Designing a nanobody against an isochorismatase-like protein

Our target is an isochorismatase-like domain-containing protein from Flammeovirgaceae. The site is built mostly from loops, several of them containing glycine, with a small contribution from a helix.

Here is the target sequence: MKKALIIIDVQNDYFEGGIYPQFNTTAIVEPTIKAIEKAKQEGILIVFIKHEAPEGFLVKGTEGSEIHADLQPYLKDGVIVTKTFANSFKETNLEAVLEENNVTDLIITGIMTQNCVTHTAISQESEKYNVTVVGNACTAPNEMVHNVALVALTERVTVINSIEDYK

And here is the starting nanobody: QVKLQESGGGLVQPGESLTLSCAVSVRIDSLYGVGWYRQAPGKQREMVASINRDGGTRYLDSVKGRFTVSRDNTKNTVKLQMNSLKPEDTAIYYCNAAAEEFFLLSNYWGQGTQVTVSS

This is the structural model for those sequences.
Amino acid sequence: MKKALIIIDVQNDYFEGGIYPQFNTTAIVEPTIKAIEKAKQEGILIVFIKHEAPEGFLVKGTEGSEIHADLQPYLKDGVIVTKTFANSFKETNLEAVLEENNVTDLIITGIMTQNCVTHTAISQESEKYNVTVVGNACTAPNEMVHNVALVALTERVTVINSIEDYK
Amino acid sequence: QVKLQESGGGLVQPGESLTLSCAVSVRIDSLYGVGWYRQAPGKQREMVASINRDGGTRYLDSVKGRFTVSRDNTKNTVKLQMNSLKPEDTAIYYCNAAAEEFFLLSNYWGQGTQVTVSS
């Protein structure tokens, strides 16, 4: 069984000082790094999804679109896939990267729980994988939106609290 | 719905100054971002200056130190002070606002105001 850790849109505009700060953003950084370090130790493919918009927020070429500083040291340990739609597979090379690495299992983290995380996790392209979403490494505009999205995801995918619960 | 109306564009000589103003139809402090984009003939629209909800500002590198963006929450206006204008600043300048709808951000645009710096 080959696994991939998919880290969705952990970018500056979602954090303090950005255009669209999310609920509890500082608290998702440590769980994200724990997932990356587990992936490095176990030979799990690491994929960083970077959303790049032509305007608004997460705008290509701006500081707001940069991946969070605490993740920057880990970029060399994975591949970066850029996207313009909520679904990380749509018009990207994500499926090709996963197939080249014989991936069967996806571990999904990132931002926003109800949007890019959900659209990727329940996408048609993800149906051929065993998908797990790691709740404490995701966030949304507020706590209620985050929790409702996680509950809705349980109907289609596995949802766990933290990477330590991954089996 | 957010409506935006720009004013203050015109023709100027290199080195002169202009102040652009944008009237916003809603309280600016209810928005996640306000700012200015520009589009020169044959070029893609680019962000010039913005103010996020907490008051932080961002600037295009080529205008940094020459342009200053500000907002007035009581008058619901966003301003762009443009100093030391250069011919490459010639463009249509658009006011932009980001508003949350259904926990997603949407962009709203004014119709634009022309700034021309003679060469």

Every structure and outcome that follows comes from computation, and none has been checked at the bench. Residues are numbered sequentially along each chain, without an antibody numbering scheme.

At the start, the nanobody's CDR3 gathers around target Y20. Binder E100 hydrogen-bonds to it, L105 lies against it, and F103 bonds to it through the backbone. In CDR2, N52 meets target G17 and I19, while the framework residues Y37 and W109 rest against target E55. All edits are in the binder, and each variant is built on and compared with the running best, initially this starting design.

We begin with Y32->F + L104->W, and predicted affinity is essentially unchanged. Binder position 32 still touches target Y20 without its hydroxyl. The tryptophan keeps the leucine's contact with target N115 and also reaches F57 and M112, but the added contact brings no evident net gain. We keep the starting design.

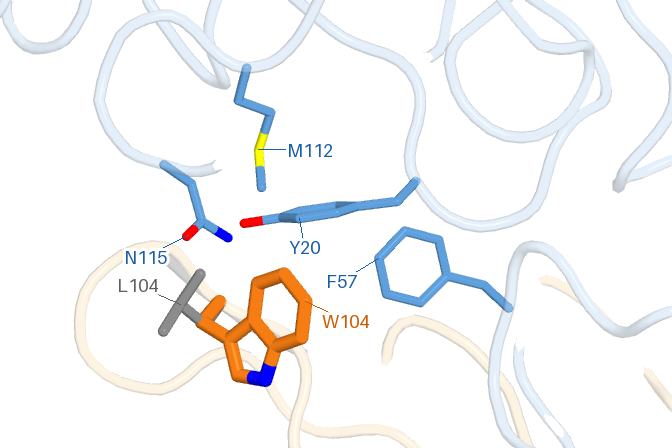
L104->W, with the old side chain in gray, the new one in orange, and target Y20, F57, M112 and N115 in blue. Only one of the repeated predictions is pictured each time, with dashes for its possible hydrogen bonds; the text goes by what most predictions agree on, which may be fewer bonds.

Next, L104->Y + L105->N is predicted to weaken binding greatly. Binder L104 had touched target N115, and L105 the rings of target Y20 and F57. The variant cannot be placed reliably, so we can only infer that a polar asparagine suits those rings poorly.

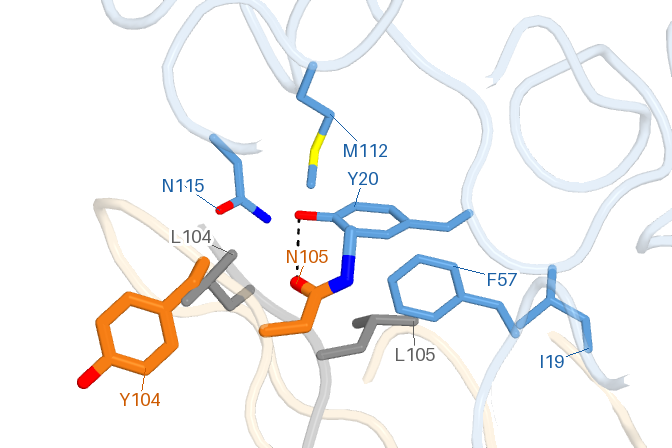
L104->Y + L105->N beside target Y20, F57 and N115.

With F103->L + L104->I + L105->Y, predicted affinity decreases sharply. All three positions remain largely hydrophobic, yet no dependable binding geometry emerges. Shape may therefore matter as well, for example where binder F103 had fitted against target P141 and V145.

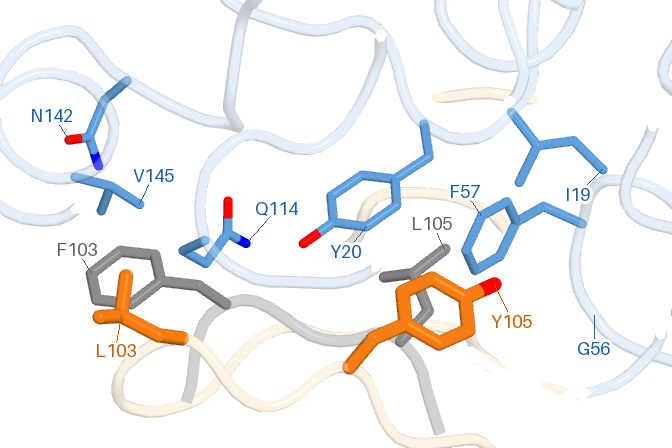
F103->L + L105->Y among target Y20, F57, Q114 and V145.

The calculation strongly disfavors D54->I + R58->K + E100->P. Originally, binder D54 grazes target G17, R58 forms a salt bridge with target D13, and E100 bonds to target Y20. Proline cannot supply that side-chain hydrogen bond and restricts the backbone, which could be costly, though the new contacts are too uncertain to tell.

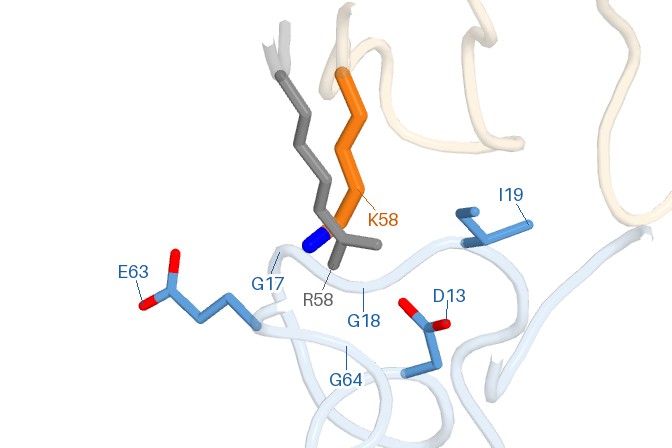
R58->K near target D13, G17 and I19.

F103->L + N107->Y brings a large decrease in predicted affinity, with no trustworthy model of the complex. Binder N107 had only brushed target E55 and G56, whereas F103 was closely engaged. Losing the ring is a plausible cause, but so is adding bulk at 107.

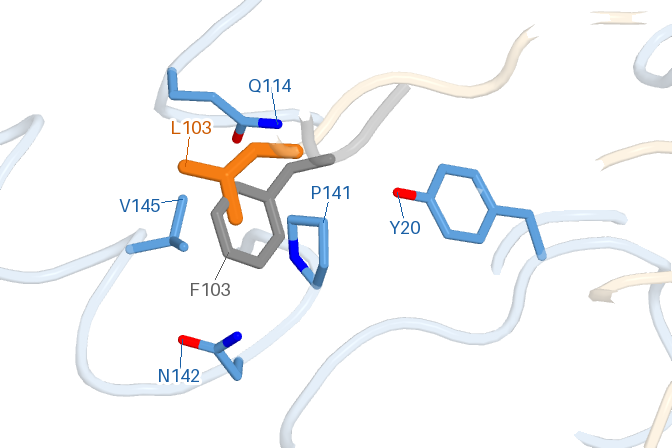
F103->L with target Y20, Q114, P141 and V145.

Then comes R58->K + F103->L + L105->E, which is heavily disfavored by the calculation. The edits alter the binder's contacts with target D13, P141 and F57 at once, and its placement becomes uncertain. Putting a charged glutamate where leucine met aromatic rings probably adds to the cost.

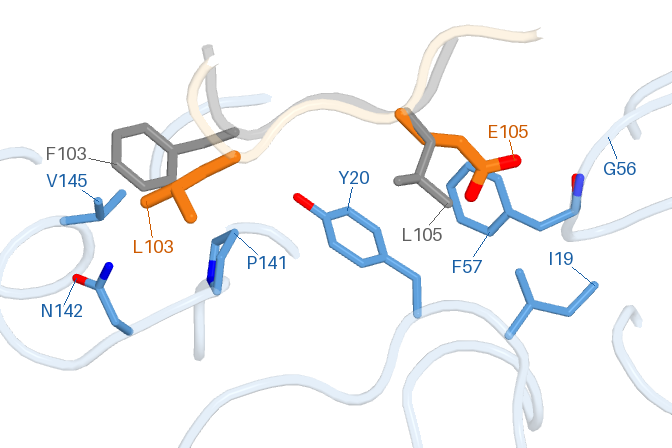
F103->L + L105->E, overlaid on the earlier design's pose, with target Y20, F57, P141 and V145.

For R58->Y + L104->G, the prediction is much weaker binding, and the binder finds no convincing position. Tyrosine cannot keep the salt bridge to target D13, and glycine has no side chain to offer target N115. Glycine may also loosen CDR3. The starting design is still the running best.

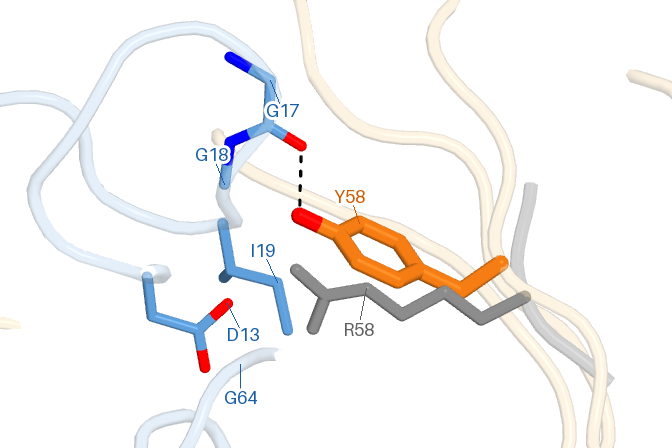
R58->Y near target D13, G17 and I19.

With G33->A + R58->Y + F103->Y, predicted affinity increases. Alanine gives binder position 33 a contact with target I19 that glycine lacked. Y58 trades the salt bridge for contact with target T62, and the unedited binder M47 now meets target V59. Y103 preserves the backbone hydrogen bonds to target Y20 and Q114 and the fit against P141 and V145.

We cannot credit any single edit, but the salt bridge is evidently dispensable here, which casts suspicion on the glycine in the previous variant. All three edits enter the running best.

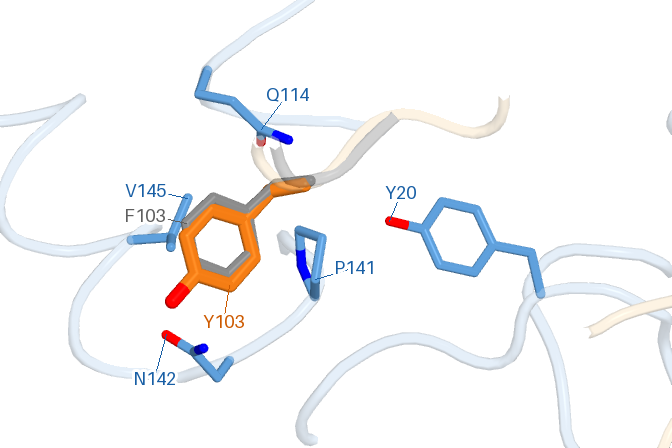
F103->Y with target Y20, Q114, P141 and V145.

On that background, L105->N + N107->D is predicted to weaken binding severely, and the complex is poorly defined. Asparagine again replaces the leucine that lay against target Y20 and F57. Aspartate also puts a negative charge near target E55, where repulsion is possible.

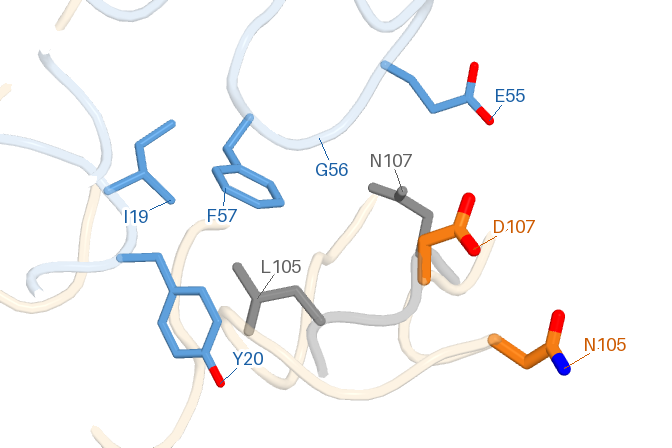
L105->N + N107->D, overlaid on the earlier design's pose, with target Y20, E55 and F57.

Predicted affinity decreases steeply for N52->V + E100->H. Both original side chains make hydrogen bonds, binder N52 to the backbone of target G17 and E100 to target Y20. Valine cannot make the first, and histidine may not reproduce the second, although there is no reliable structure to confirm this.

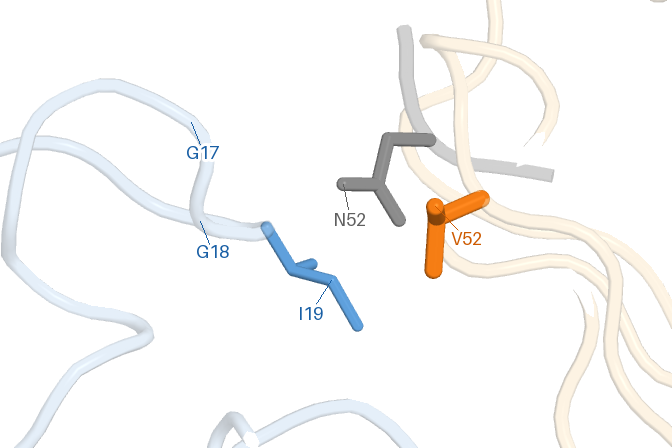
N52->V beside target G17, G18 and I19.

D54->A + G56->R, in the binder's CDR2, is favored by the calculation. Before, the aspartate only grazed target G17 and the glycine had no consistent partner. Now both new side chains lie against G17. Closer coverage of this loop may be the benefit, or the more positive charge may suit an acidic neighborhood, though no new salt bridge appears. We carry both edits forward.

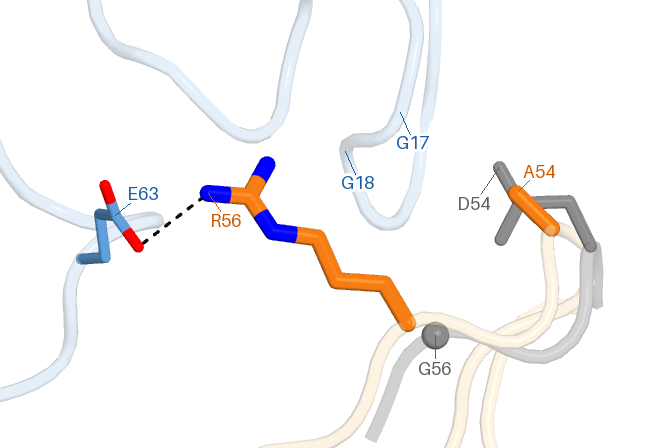
D54->A + G56->R near target G17, G18 and E63.

N52->Y + N107->S decreases predicted affinity by a wide margin. The tyrosine touches target G18 and I19 but gives up the asparagine's hydrogen bond to the G17 backbone. Binder R56 gains a bond to that backbone without rescuing the variant. Since serine at 107 remains as peripheral as asparagine was, position 52 is the likelier cause.

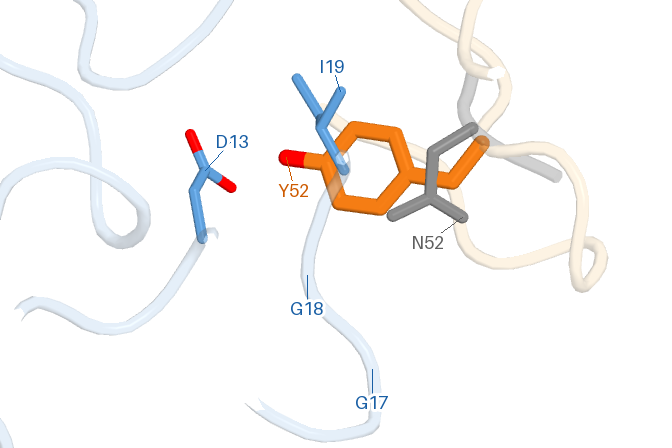
N52->Y beside target G17, G18 and I19.

Now take R56->Y + Y103->M, which the calculation strongly disfavors. Binder position 56 still touches target G17, and methionine keeps the backbone bonds and the contacts with target P141 and V145. The partners alone do not explain the result. The binder does shift, however, perhaps because a flexible chain seats CDR3 differently from a flat ring.

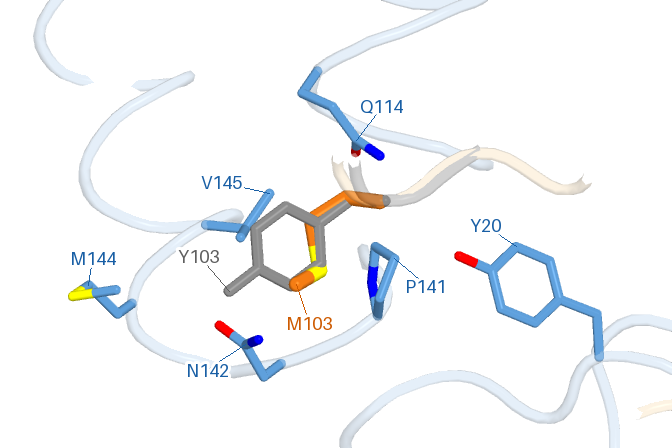
Y103->M with target Y20, Q114, P141 and V145.

N52->K + Y58->F + N107->Q is predicted to weaken binding drastically, leaving no credible arrangement to inspect. Phenylalanine retains the ring that met target T62, and position 107 had little contact. We might therefore suspect the long, charged lysine, which replaces a short hydrogen-bonding partner of target G17.

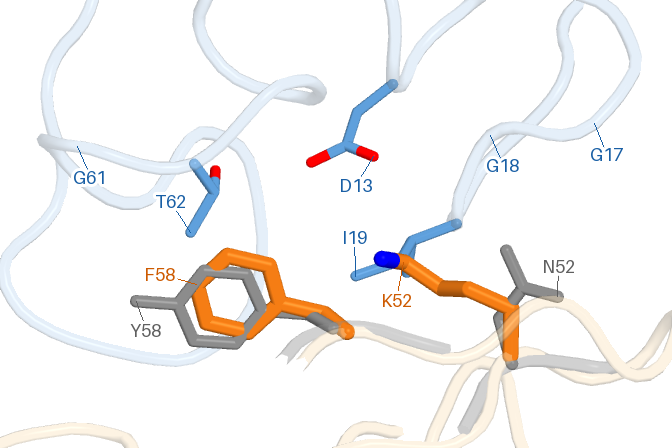
N52->K + Y58->F, overlaid on the earlier design's pose, with target G17, I19 and T62.

Y32->N + A98->V is predicted to strengthen binding. In the running best, binder Y32 leans on target I19 and Y20. Asparagine lets go of Y20, stays against I19 and adds a hydrogen bond to its backbone. Valine reaches target G56, where alanine made no steady contact. Either edit could help by fitting the exposed loops more closely, and both join the running best.

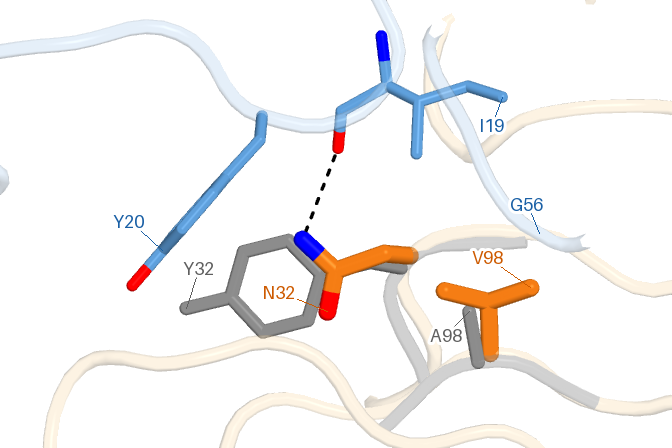
Y32->N + A98->V with target I19, Y20 and G56.

With L104->G + L105->P, predicted affinity decreases. Proline still meets target Y20 and F57, but glycine loses target N115 and only skims Y20. The effect spreads to unedited residues: binder E100 loses its hydrogen bond and contact with Y20, and Y103 loses its backbone bond to it. This suggests a change in the shape of CDR3, and we leave these edits behind.

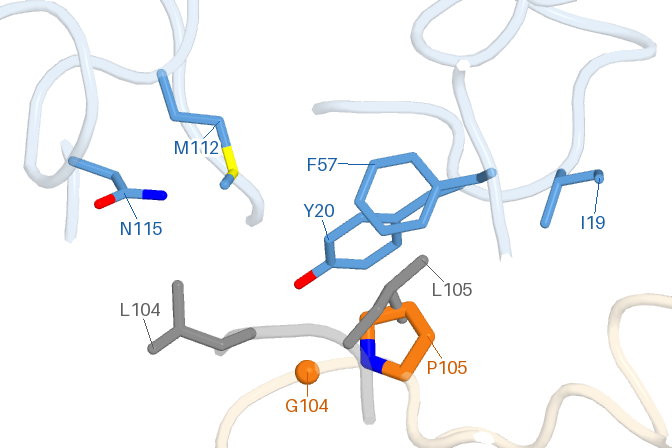
L104->G + L105->P among target Y20, F57 and N115.

The best design overall thus carries Y32->N + G33->A + D54->A + G56->R + R58->Y + A98->V + F103->Y. Its predicted affinity is far higher than that of the start, and its interface is modelled with confidence.

Its sequence is: QVKLQESGGGLVQPGESLTLSCAVSVRIDSLNAVGWYRQAPGKQREMVASINRAGRTYYLDSVKGRFTVSRDNTKNTVKLQMNSLKPEDTAIYYCNAVAEEFYLLSNYWGQGTQVTVSS

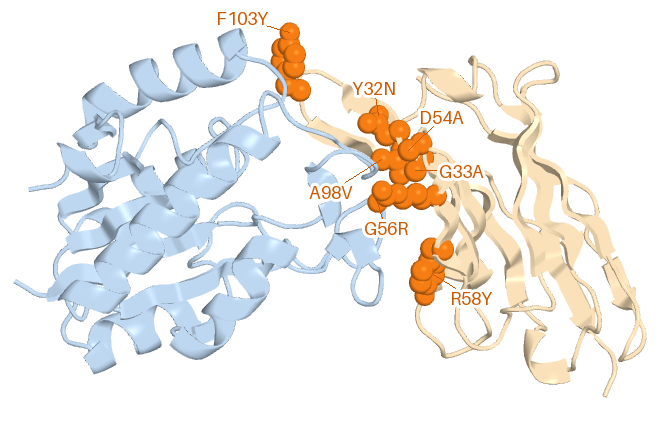
The whole final complex, with the target in pale blue, the binder in pale orange, and side chains that differ from the start as orange spheres.

So what does this target want from a binder? The predictions favor a CDR3 that holds target Y20, with glutamate at 100, an aromatic ring at 103 against target P141 and V145, and leucine at 105 against target Y20 and F57. Position 104 keeps leucine, though tryptophan appears tolerated. Along target G17 to I19, they favor asparagines at binder 32 and 52 to bond with the backbone, alanines at 33 and 54, and arginine at 56. Binder Y58, M47 and V98 cover target T62, V59 and G56, respectively. Framework Y37 and W109 flank target E55, which forms a salt bridge with binder R45 in the final model.

The calculation disfavors variants that replace binder N52 or E100, remove the ring at 103, exchange L105, or put glycine at 104. Each of those edits came with others, so these lessons rest on recurring patterns. Together, they point toward preserving the hydrogen bonds and the shape of CDR3 while adding close contacts around them.